User: The target is the transcriptional regulator MraZ from Spirochaetota.

Target sequence: MKKYFYGEYLNTLDEKGRIAFPAKLREILGGEVIWITKGMDNDRSLMIYSPEEWDKLLQDLDGKINIYNRDSRWLYRKFIAPAREVVIDKNGRIAIPHSLREYANLKKDCVFLGMNKVIELWDVDTFNDEDSKASENGINSFEELGRLSKQPSMN

Starting minibinder: SKEEADRLHERFDRQYQRLLAEALERAEEAMEAGDEEALEQARETIRTLFRIDRRFMRYIGRLLDQ

Co-folded model of the target and the binder:
């Protein structure tokens, strides 16, 4: 049975840009090293990868990156170049690079979201603005996936 | 229960990963063809998939009683 990141964890960023890494997510991670980079597309969030998932991402991109293709170089600059390897310190905290804190507008209250193979990190106010609906039932998510698989643009 | 949550997660993840892979492939094809409309449609699908995934994983987390 494969492990996956799950759950929602509120923690506070200190003035030096450090924040407690949730103990449950560290348990699932099984190590002390993470990779952190910008969130997807227009999200003002950060994405956190285990080393294993980071390596898989790099391997997938290596098969698709051509240095003479402007779009693959742009993708590399967007996701790979700002990425930083970070170690969870002895107090269970991570130091979030300043440029990434600015990108995600991390101020004080932050939320970690376990997202299967990755972890998202959001400023709480930014996350609440993005989360327009509070869904208590995962059944709707299956229905929404079903609708996407029937759209012509999906296939 | 944990077993029930794990089964739901596996079902969701299988379908989610398939749809994401298909959308990423369409985005790649649109970029190669210079088809800006197809590219934006694929990007919108990917954004929608992330939102669905986020809602589902929050639900799973609540089921697991963390």
């Amino acid at each position: 049975m494969k492990k996956y990141f799950y759950g929602e964890y509120l923690n506070t960023l200190d003035e030096k840009g450090r924040i407690a890494f949730p103990a449950k997510l560290r348990e699932i991670l099984g190590g002390e090293v993470i990779w952190i980079t910008k969130g997807m597309d227009n999200d003002r969030s950060l994405m956190i990868y285990s080393p294993e998932e980071w390596d898989k991402l790099l391997q997938d991109l290596d098969g698709k990156i051509n240095i003479y293709n402007r779009d693959s170089r742009w993708l590399y600059r967007k996701f790979i170049a700002p990425a930083r390897e970070v170690v969870i310190d002895k107090n269970g905290r991570i130091a979030i690079p300043h440029s990434l804190r600015e990108y995600a507008n991390l101020k004080k209250d932050c939320v970690f979201l376990g997202m299967n193979k990755v972890i998202e990190l959001w400023d709480v106010d930014t996350f609440n603005d993005e989360d327009s609906k509070a869904s208590e039932n995962g059944i709707n998510s299956f229905e929404e996936l079903g609708r996407l698989s029937k759209q012509p643009s999906m296939n | 229960s944990k077993e029930e949550a794990d089964r739901l997660h596996e079902r969701f993840d299988r379908q989610y990963q398939r749809l994401l892979a298909e959308a990423l492939e369409r985005a790649e094809e649109a970029m190669e063809a210079g088809d800006e409309e197809a590219l934006e449609q694929a990007r919108e699908t990917i954004r929608t998939l992330f939102r669905i995934d986020r809602r589902f994983m929050r639900y799973i987390g609540r089921l697991l009683d963390q």

All structures and outcomes discussed here come from a structural model and have not been verified by experiment.

What happens with L19F, R51E and R54V in the binder?

Advisor: Predicted binding is greatly reduced, and the variant has no reliable placement on the target. In the starting design, Leu19 rests against the target's Leu145, Leu148 and Ser149, while Arg51 only grazes Glu130. Arg54, in the binder's second helix, forms salt bridges with the target's Asp43 and Glu120. Valine cannot make these, a plausible cause, though the other substitutions may contribute.

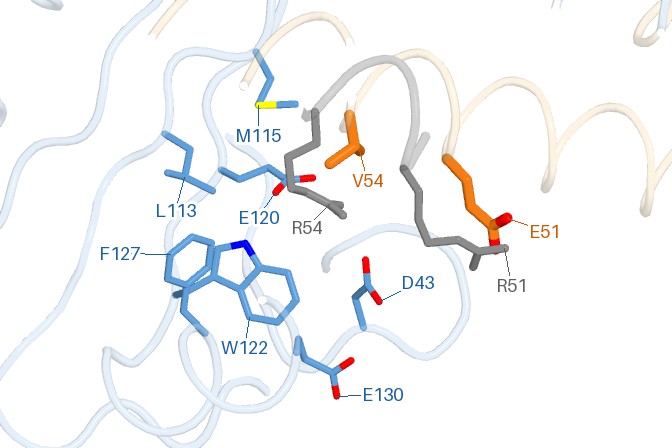
R54V and R51E near the target's Asp43, Glu120 and Glu130, with old side chains in gray, new ones in orange and target residues in blue. Dashes in these pictures mark polar contacts in a single prediction; the text follows the consensus of the predictions, so the two can differ.

User: What about R18M, R51P and M57I?

Advisor: This variant ranks far worse, with no dependable pose. Arg18 and Arg51 hardly meet the target, but proline at 51 could disrupt the second helix. Met57 lies against the target's Tyr4, Tyr6, Met115 and Asn116, where a branched isoleucine may fit poorly.

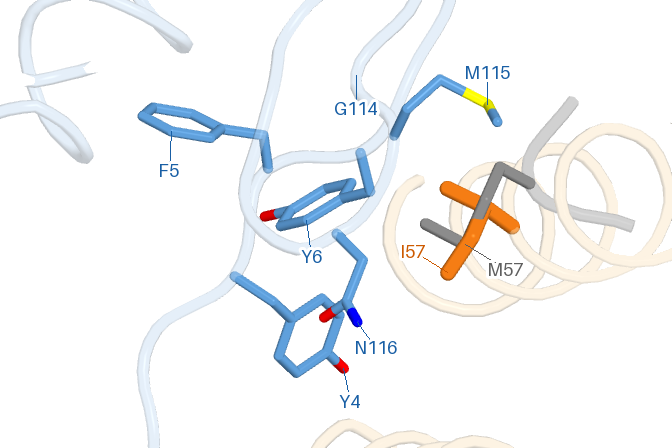
M57I beside the target's Tyr4, Tyr6, Met115 and Asn116.

User: And F56D with I60V?

Advisor: Computed binding goes down sharply, and the model cannot settle on a complex. Phe56 normally covers the target's Ser141 and Phe142, and Ile60 meets its Tyr4. Aspartate would put a charge against an aromatic surface, which seems more disruptive than shortening isoleucine.

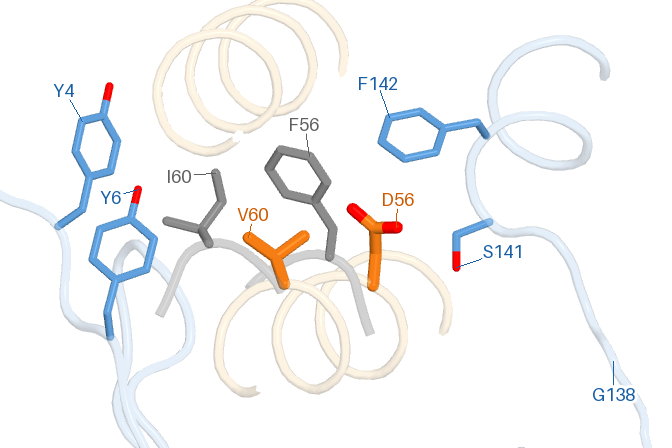
F56D and I60V near the target's Tyr4, Ser141 and Phe142.

User: How does A5I with R54V fare?

Advisor: It ranks far worse, and its position on the target is uncertain. Ala5 only brushes the target's Tyr4. Isoleucine could crowd that spot, but R54V has now appeared in two collapses, pointing toward the salt bridges it removes.

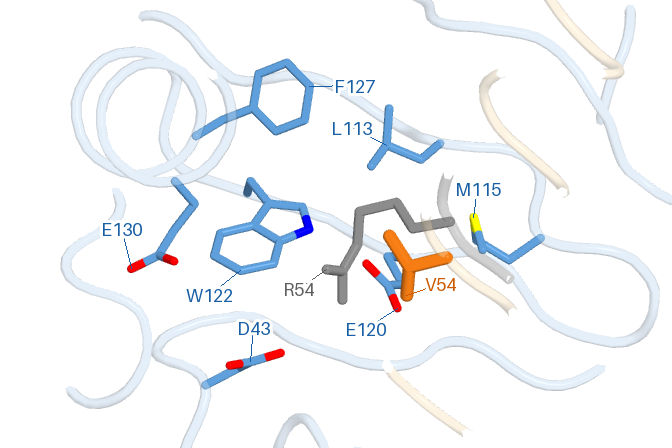
R54V among the target's Asp43, Leu113, Met115 and Glu120.

User: What do R26F and Q66S do?

Advisor: Predicted binding is essentially unchanged. Arg26 skims the target's Met154, and phenylalanine settles against nearby Ser153. Position 66, at the binder's tip, makes no lasting contact either way. Both seem peripheral, and the starting design remains the running best.

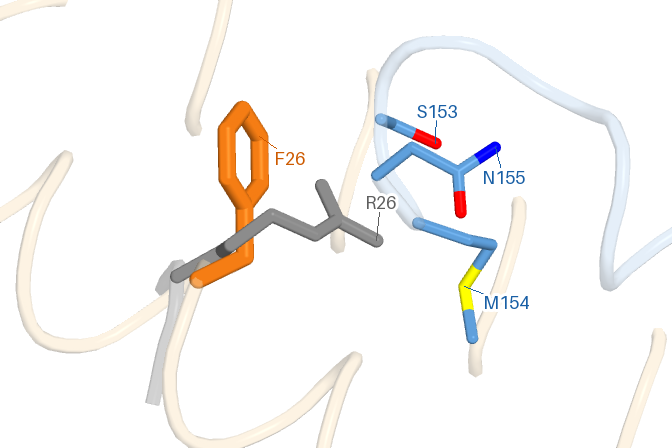
R26F beside the target's Ser153 and Met154.

User: What about Y16L, L49F and R51E?

Advisor: Computed binding goes down. The binder's Tyr16 rests on the target's Leu145, and the shorter leucine loses that contact. Phe49 meets the target's Leu148 just as Leu49 does, and Glu51 picks up Ala134. The binder's Arg11 also leaves the target's Phe142, so thinner coverage of that hydrophobic helix may explain the decline.

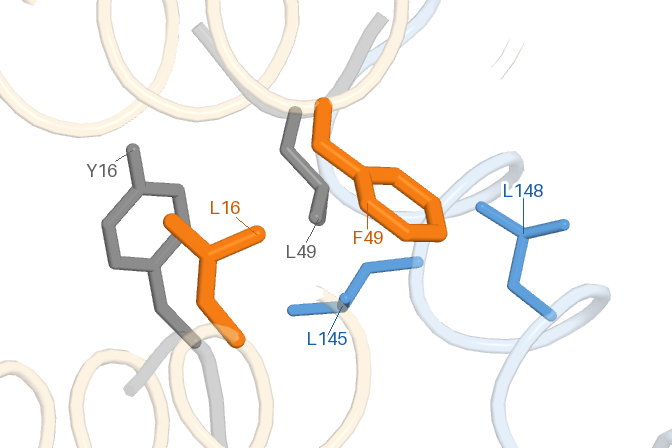
L49F and Y16L with the target's Leu145 and Leu148.

User: And R11Y with R62E?

Advisor: The variant ranks worse. Tyr11 keeps arginine's contact with the target's Phe142, but the binder's Gln15 and Tyr16 come away from Leu145. Glu62 loses arginine's faint contact with the target's Glu136. Both substitutions remove positive charge facing a fairly acidic site, which may also matter.

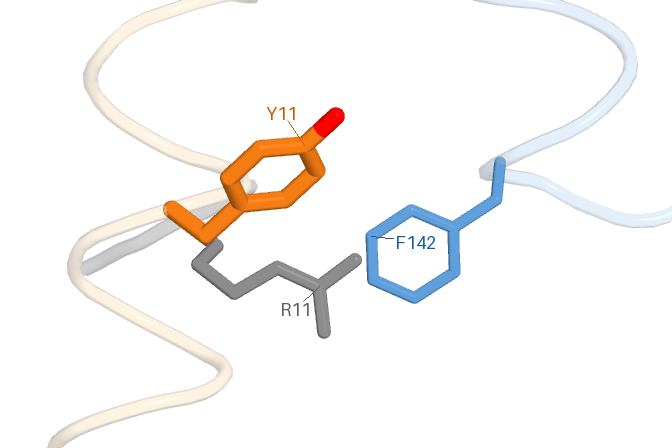
R11Y beside the target's Phe142.

User: What does R26K do alone?

Advisor: It leaves predicted binding about level. Lysine keeps the charge and lies against the target's Ser153, where arginine only grazes Met154. With phenylalanine also tolerated, this position appears undemanding.

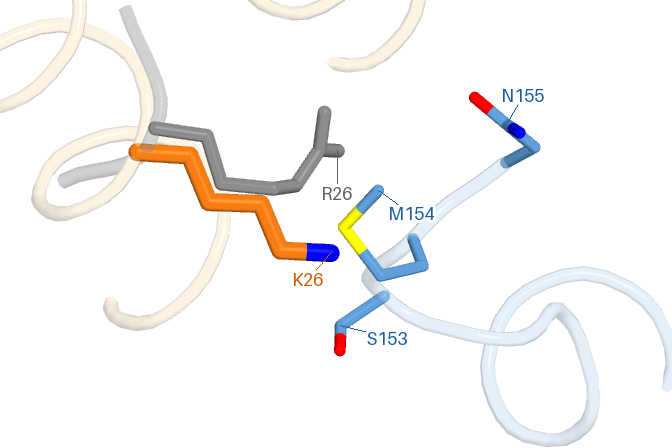
R26K near the target's Ser153 and Met154.

User: How about F50Y?

Advisor: Predicted binding is improved, and this variant becomes the running best. In the binder's second helix, either ring sits against the target's Met40. Tyrosine preserves that hydrophobic contact and adds a hydroxyl able to hydrogen bond. No new partner appears in this model, however, so the contacts don't explain the gain.

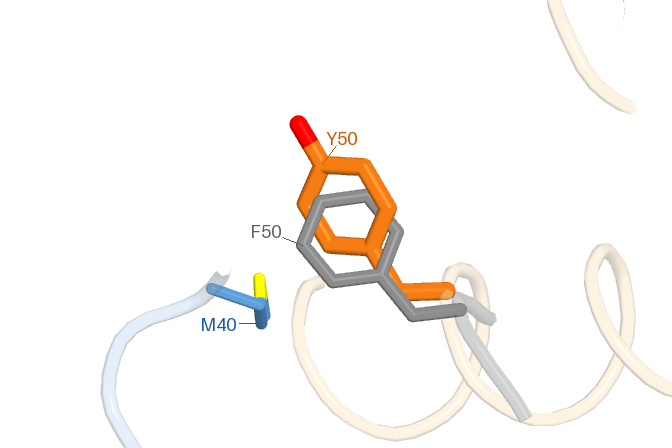
F50Y against the target's Met40.

User: What happens on adding E10K, L19V and L64A?

Advisor: Computed binding goes up, and all three are carried forward. Position 10 makes no stable contact with either charge. Val19 trades the target's Leu145 for Leu148 while keeping Ser149, and Ala64 keeps the target's Tyr6 but releases Tyr4.

The binder also shifts, bringing its Lys2 onto the target's Tyr6 and its Thr45 onto Leu148, while its Phe56 leaves Phe142. The smaller side chains may allow a better seating, though no single substitution can be credited.

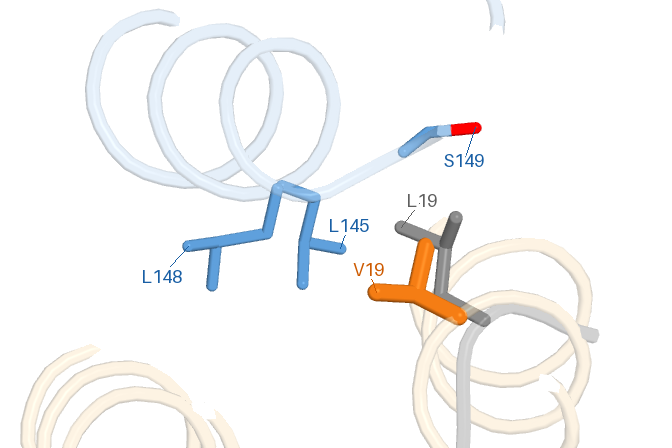
L19V beside the target's Leu145, Leu148 and Ser149.

User: What about Y59W with A64L?

Advisor: This ranks worse than the running best. Tyr59 lies along the target's stretch from Ser135 to Gly138, whereas tryptophan gives up Ser135 and Glu136 and reaches Ile139. Leu64 regains the target's Tyr4, but the binder's Lys2 loses Tyr6. The added bulk may undo the favorable seating.

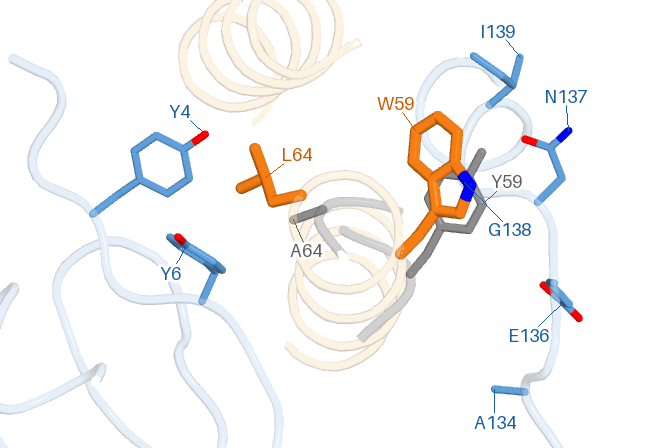
Y59W and A64L near the target's Tyr4, Tyr6, Asn137, Gly138 and Ile139.

User: And V19H with R58H?

Advisor: Predicted binding is reduced by a wide margin, even though His19 hydrogen bonds to the target's Ser149 and the backbone of Leu145. Arg58 makes a salt bridge with the target's Glu8, bonds to the Ser132 backbone and lies along Leu113 and Phe127. The shorter, mostly neutral histidine keeps a hydrogen bond to Glu8 and a contact with Ala134. That loss may outweigh the new bonds, or His19 may itself fit poorly.

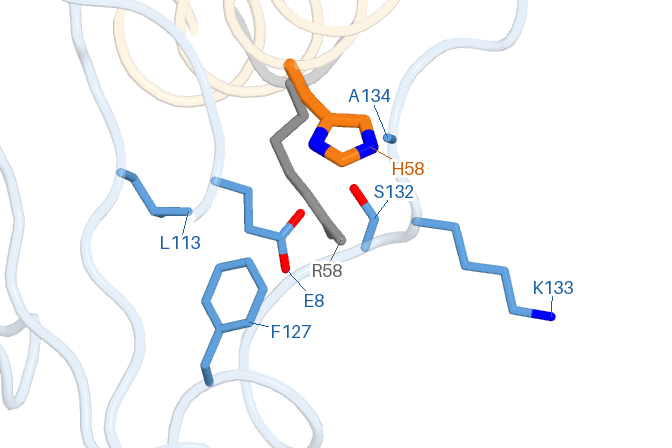
R58H among the target's Glu8, Leu113, Phe127, Ser132 and Ala134.

User: What do E22Y, R54F and A64M give?

Advisor: Computed binding goes down steeply, and the pose moves. Tyr22 reaches the target's Ser153 and Met154, beyond glutamate's faint contacts, and Met64 adds Tyr4. Phe54 retains the target's Leu113 and Met115 but cannot form salt bridges with Asp43 and Glu120. As with valine, a hydrophobic side chain seems a poor replacement for this arginine.

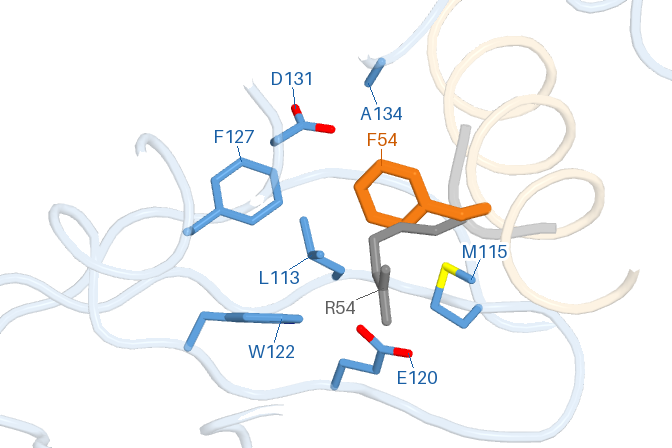
R54F beside the target's Leu113, Met115, Glu120 and Phe127.

User: How do K2I, R11L and E22Q fare?

Advisor: Together they rank far worse. Ile2 loses lysine's contact with the target's Tyr6, Leu11 stays on Phe142, and Gln22 has no lasting partner, much like the glutamate it replaces. Elsewhere, the binder's Leu8 leaves Phe142, and its Thr45 and Thr48 leave Leu148. This suggests a general loosening, with no clear single cause.

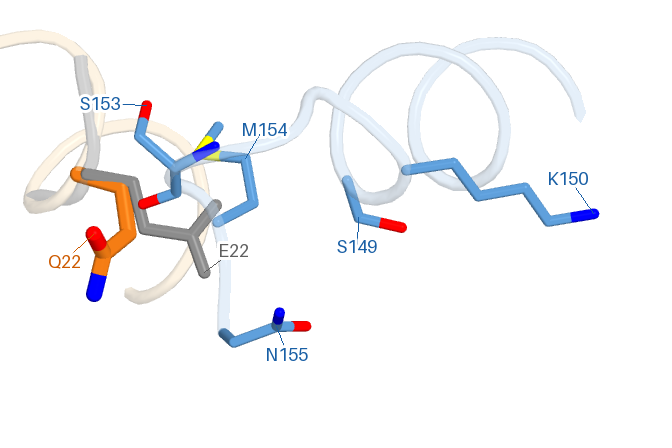
E22Q near the target's Ser149, Lys150 and Ser153.

User: What about R58I by itself?

Advisor: Predicted binding is reduced. Isoleucine keeps only the target's Phe127, giving up the Glu8 salt bridge and the Ser132 backbone bond. New salt bridges from the binder's Arg51 to Asp41 and from its Arg62 to Asp131 do not make up the difference. This isolates the value of Arg58, probably its combination of reach and charge.

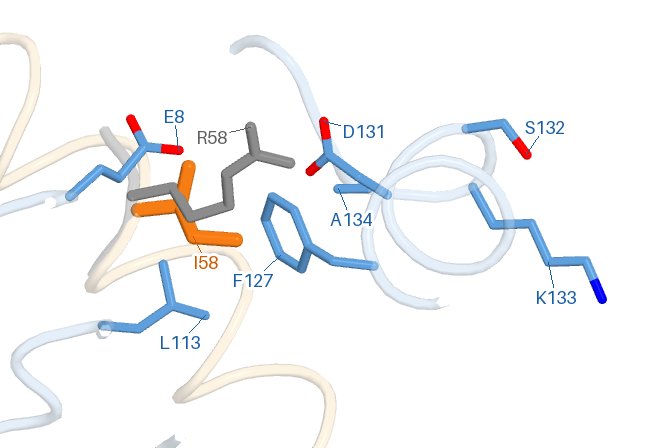
R58I among the target's Glu8, Leu113, Phe127 and Ser132.

User: And H9F with D53L?

Advisor: The variant ranks better and becomes the running best. Phe9 gives up histidine's hydrogen bond to the target's Asn116 but lies against both that residue and Tyr4. Leu53 replaces a charged aspartate against the target's Met115, a more natural hydrophobic pairing. The binder's Tyr50 also gains Met47 and Met115 and hydrogen bonds to Glu120. Better matching of nonpolar surfaces probably helps, though either substitution could be responsible.

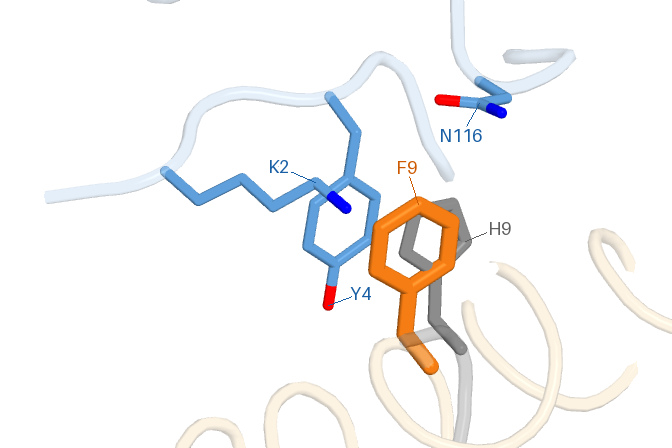
H9F beside the target's Tyr4 and Asn116.

User: What happens with Q15L, Y50L and R58H?

Advisor: Computed binding goes down. Leu15 meets the target's Leu145 as glutamine does. Leu50 keeps the target's Met40 and Met115 but loses Met47 and the hydrogen bond to Glu120. His58 exchanges the Glu8 salt bridge for a hydrogen bond and leaves Phe127. The losses at 50 and 58 are both plausible causes.

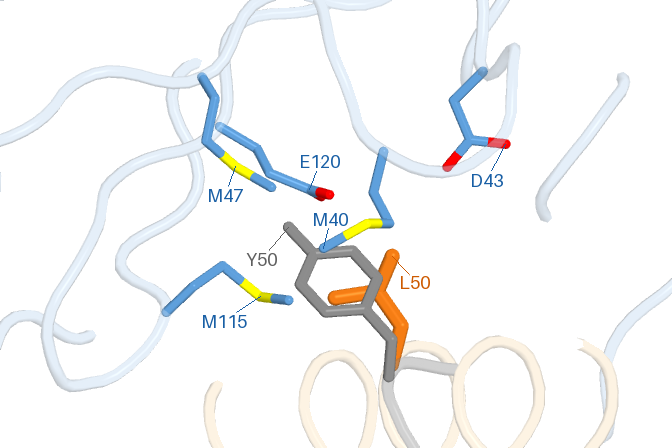
Y50L among the target's Met40, Met47, Met115 and Glu120.

User: What about F12M, R58I and I60Y?

Advisor: Predicted binding is strongly reduced. Met12 keeps the target's Phe142 and Leu145 but lacks phenylalanine's contact with Ser141. Ile58 again forfeits the Glu8 salt bridge, and Tyr60, like isoleucine, hardly engages the target. The binder's Tyr16 and Phe56 also slip off Leu145 and Ser141, respectively, which may compound the cost of replacing Arg58.

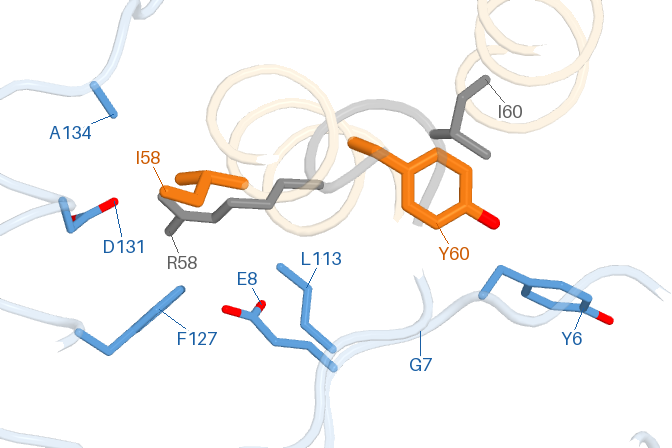
R58I and I60Y near the target's Tyr6, Glu8, Phe127 and Ala134.

User: And Q15E, L24I and R62I?

Advisor: The variant ranks about the same, so the running best stays. Glu15 draws back from the target's Leu145, position 24 stays out of the interface, and Ile62 drops arginine's hydrogen bond to the backbone of the target's Ser135. These contacts seem dispensable, or are offset as the binder's Arg58 gains Leu113 and its Ile60 gains Tyr6.

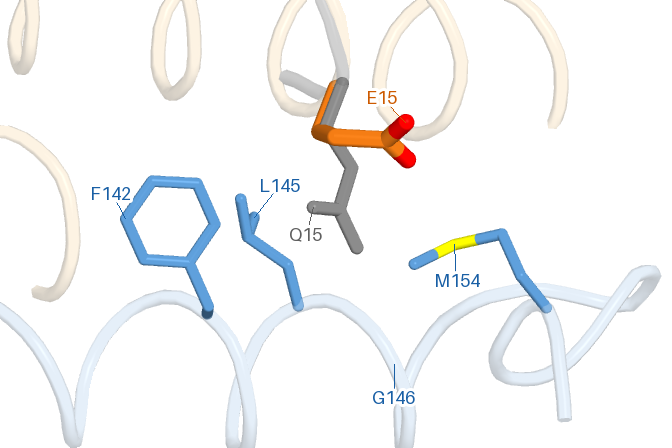
Q15E near the target's Phe142 and Leu145.

User: Which design is best overall, and what does this target want from a binder?

Advisor: The best design carries H9F, E10K, L19V, F50Y, D53L and L64A. It ranks far better than the start, and its interface is predicted with confidence.

Final sequence: SKEEADRLFKRFDRQYQRVLAEALERAEEAMEAGDEEALEQARETIRTLYRILRRFMRYIGRLADQ

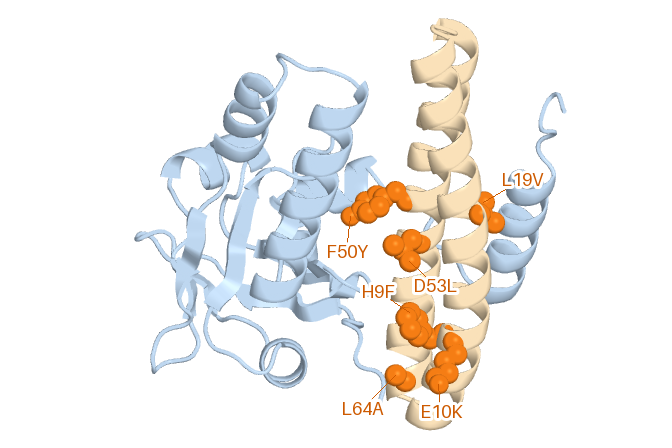
The final complex, with the target in pale blue, the binder in pale orange and side chains that differ from the start as orange spheres.

The predictions favor long, positively charged side chains at binder positions 54 and 58. Arg54 pairs with the target's Asp43 and Glu120, and Arg58 with Glu8, while both also lie against hydrophobic residues. Every variant replacing either ranks worse, although only position 58 is changed alone.

Around these charges, they favor nonpolar contact. The binder's Tyr50, beneficial on its own, covers the target's Met40, Met47 and Met115 and offers a hydroxyl to Glu120. Leu53 and Met57 also meet Met115, and Phe9 joins Met57 against Tyr4 and Asn116. Along the target's helix from Ser141 to Ser149, the binder presents aromatic Phe12, Tyr16 and Phe56, together with aliphatic Val19, Leu49 and Ile52. Small residues at 19 and 64 accompany a better ranking, though the evidence there comes from combined substitutions.

Binder positions 24, 26 and 66 appear tolerant. The predictions argue against removing the key arginines, thinning the aromatic cover on the target's helix or adding bulk at 19 and 64. With the same caution about combined substitutions, they also disfavor a negative charge at 56 and a proline within the second helix.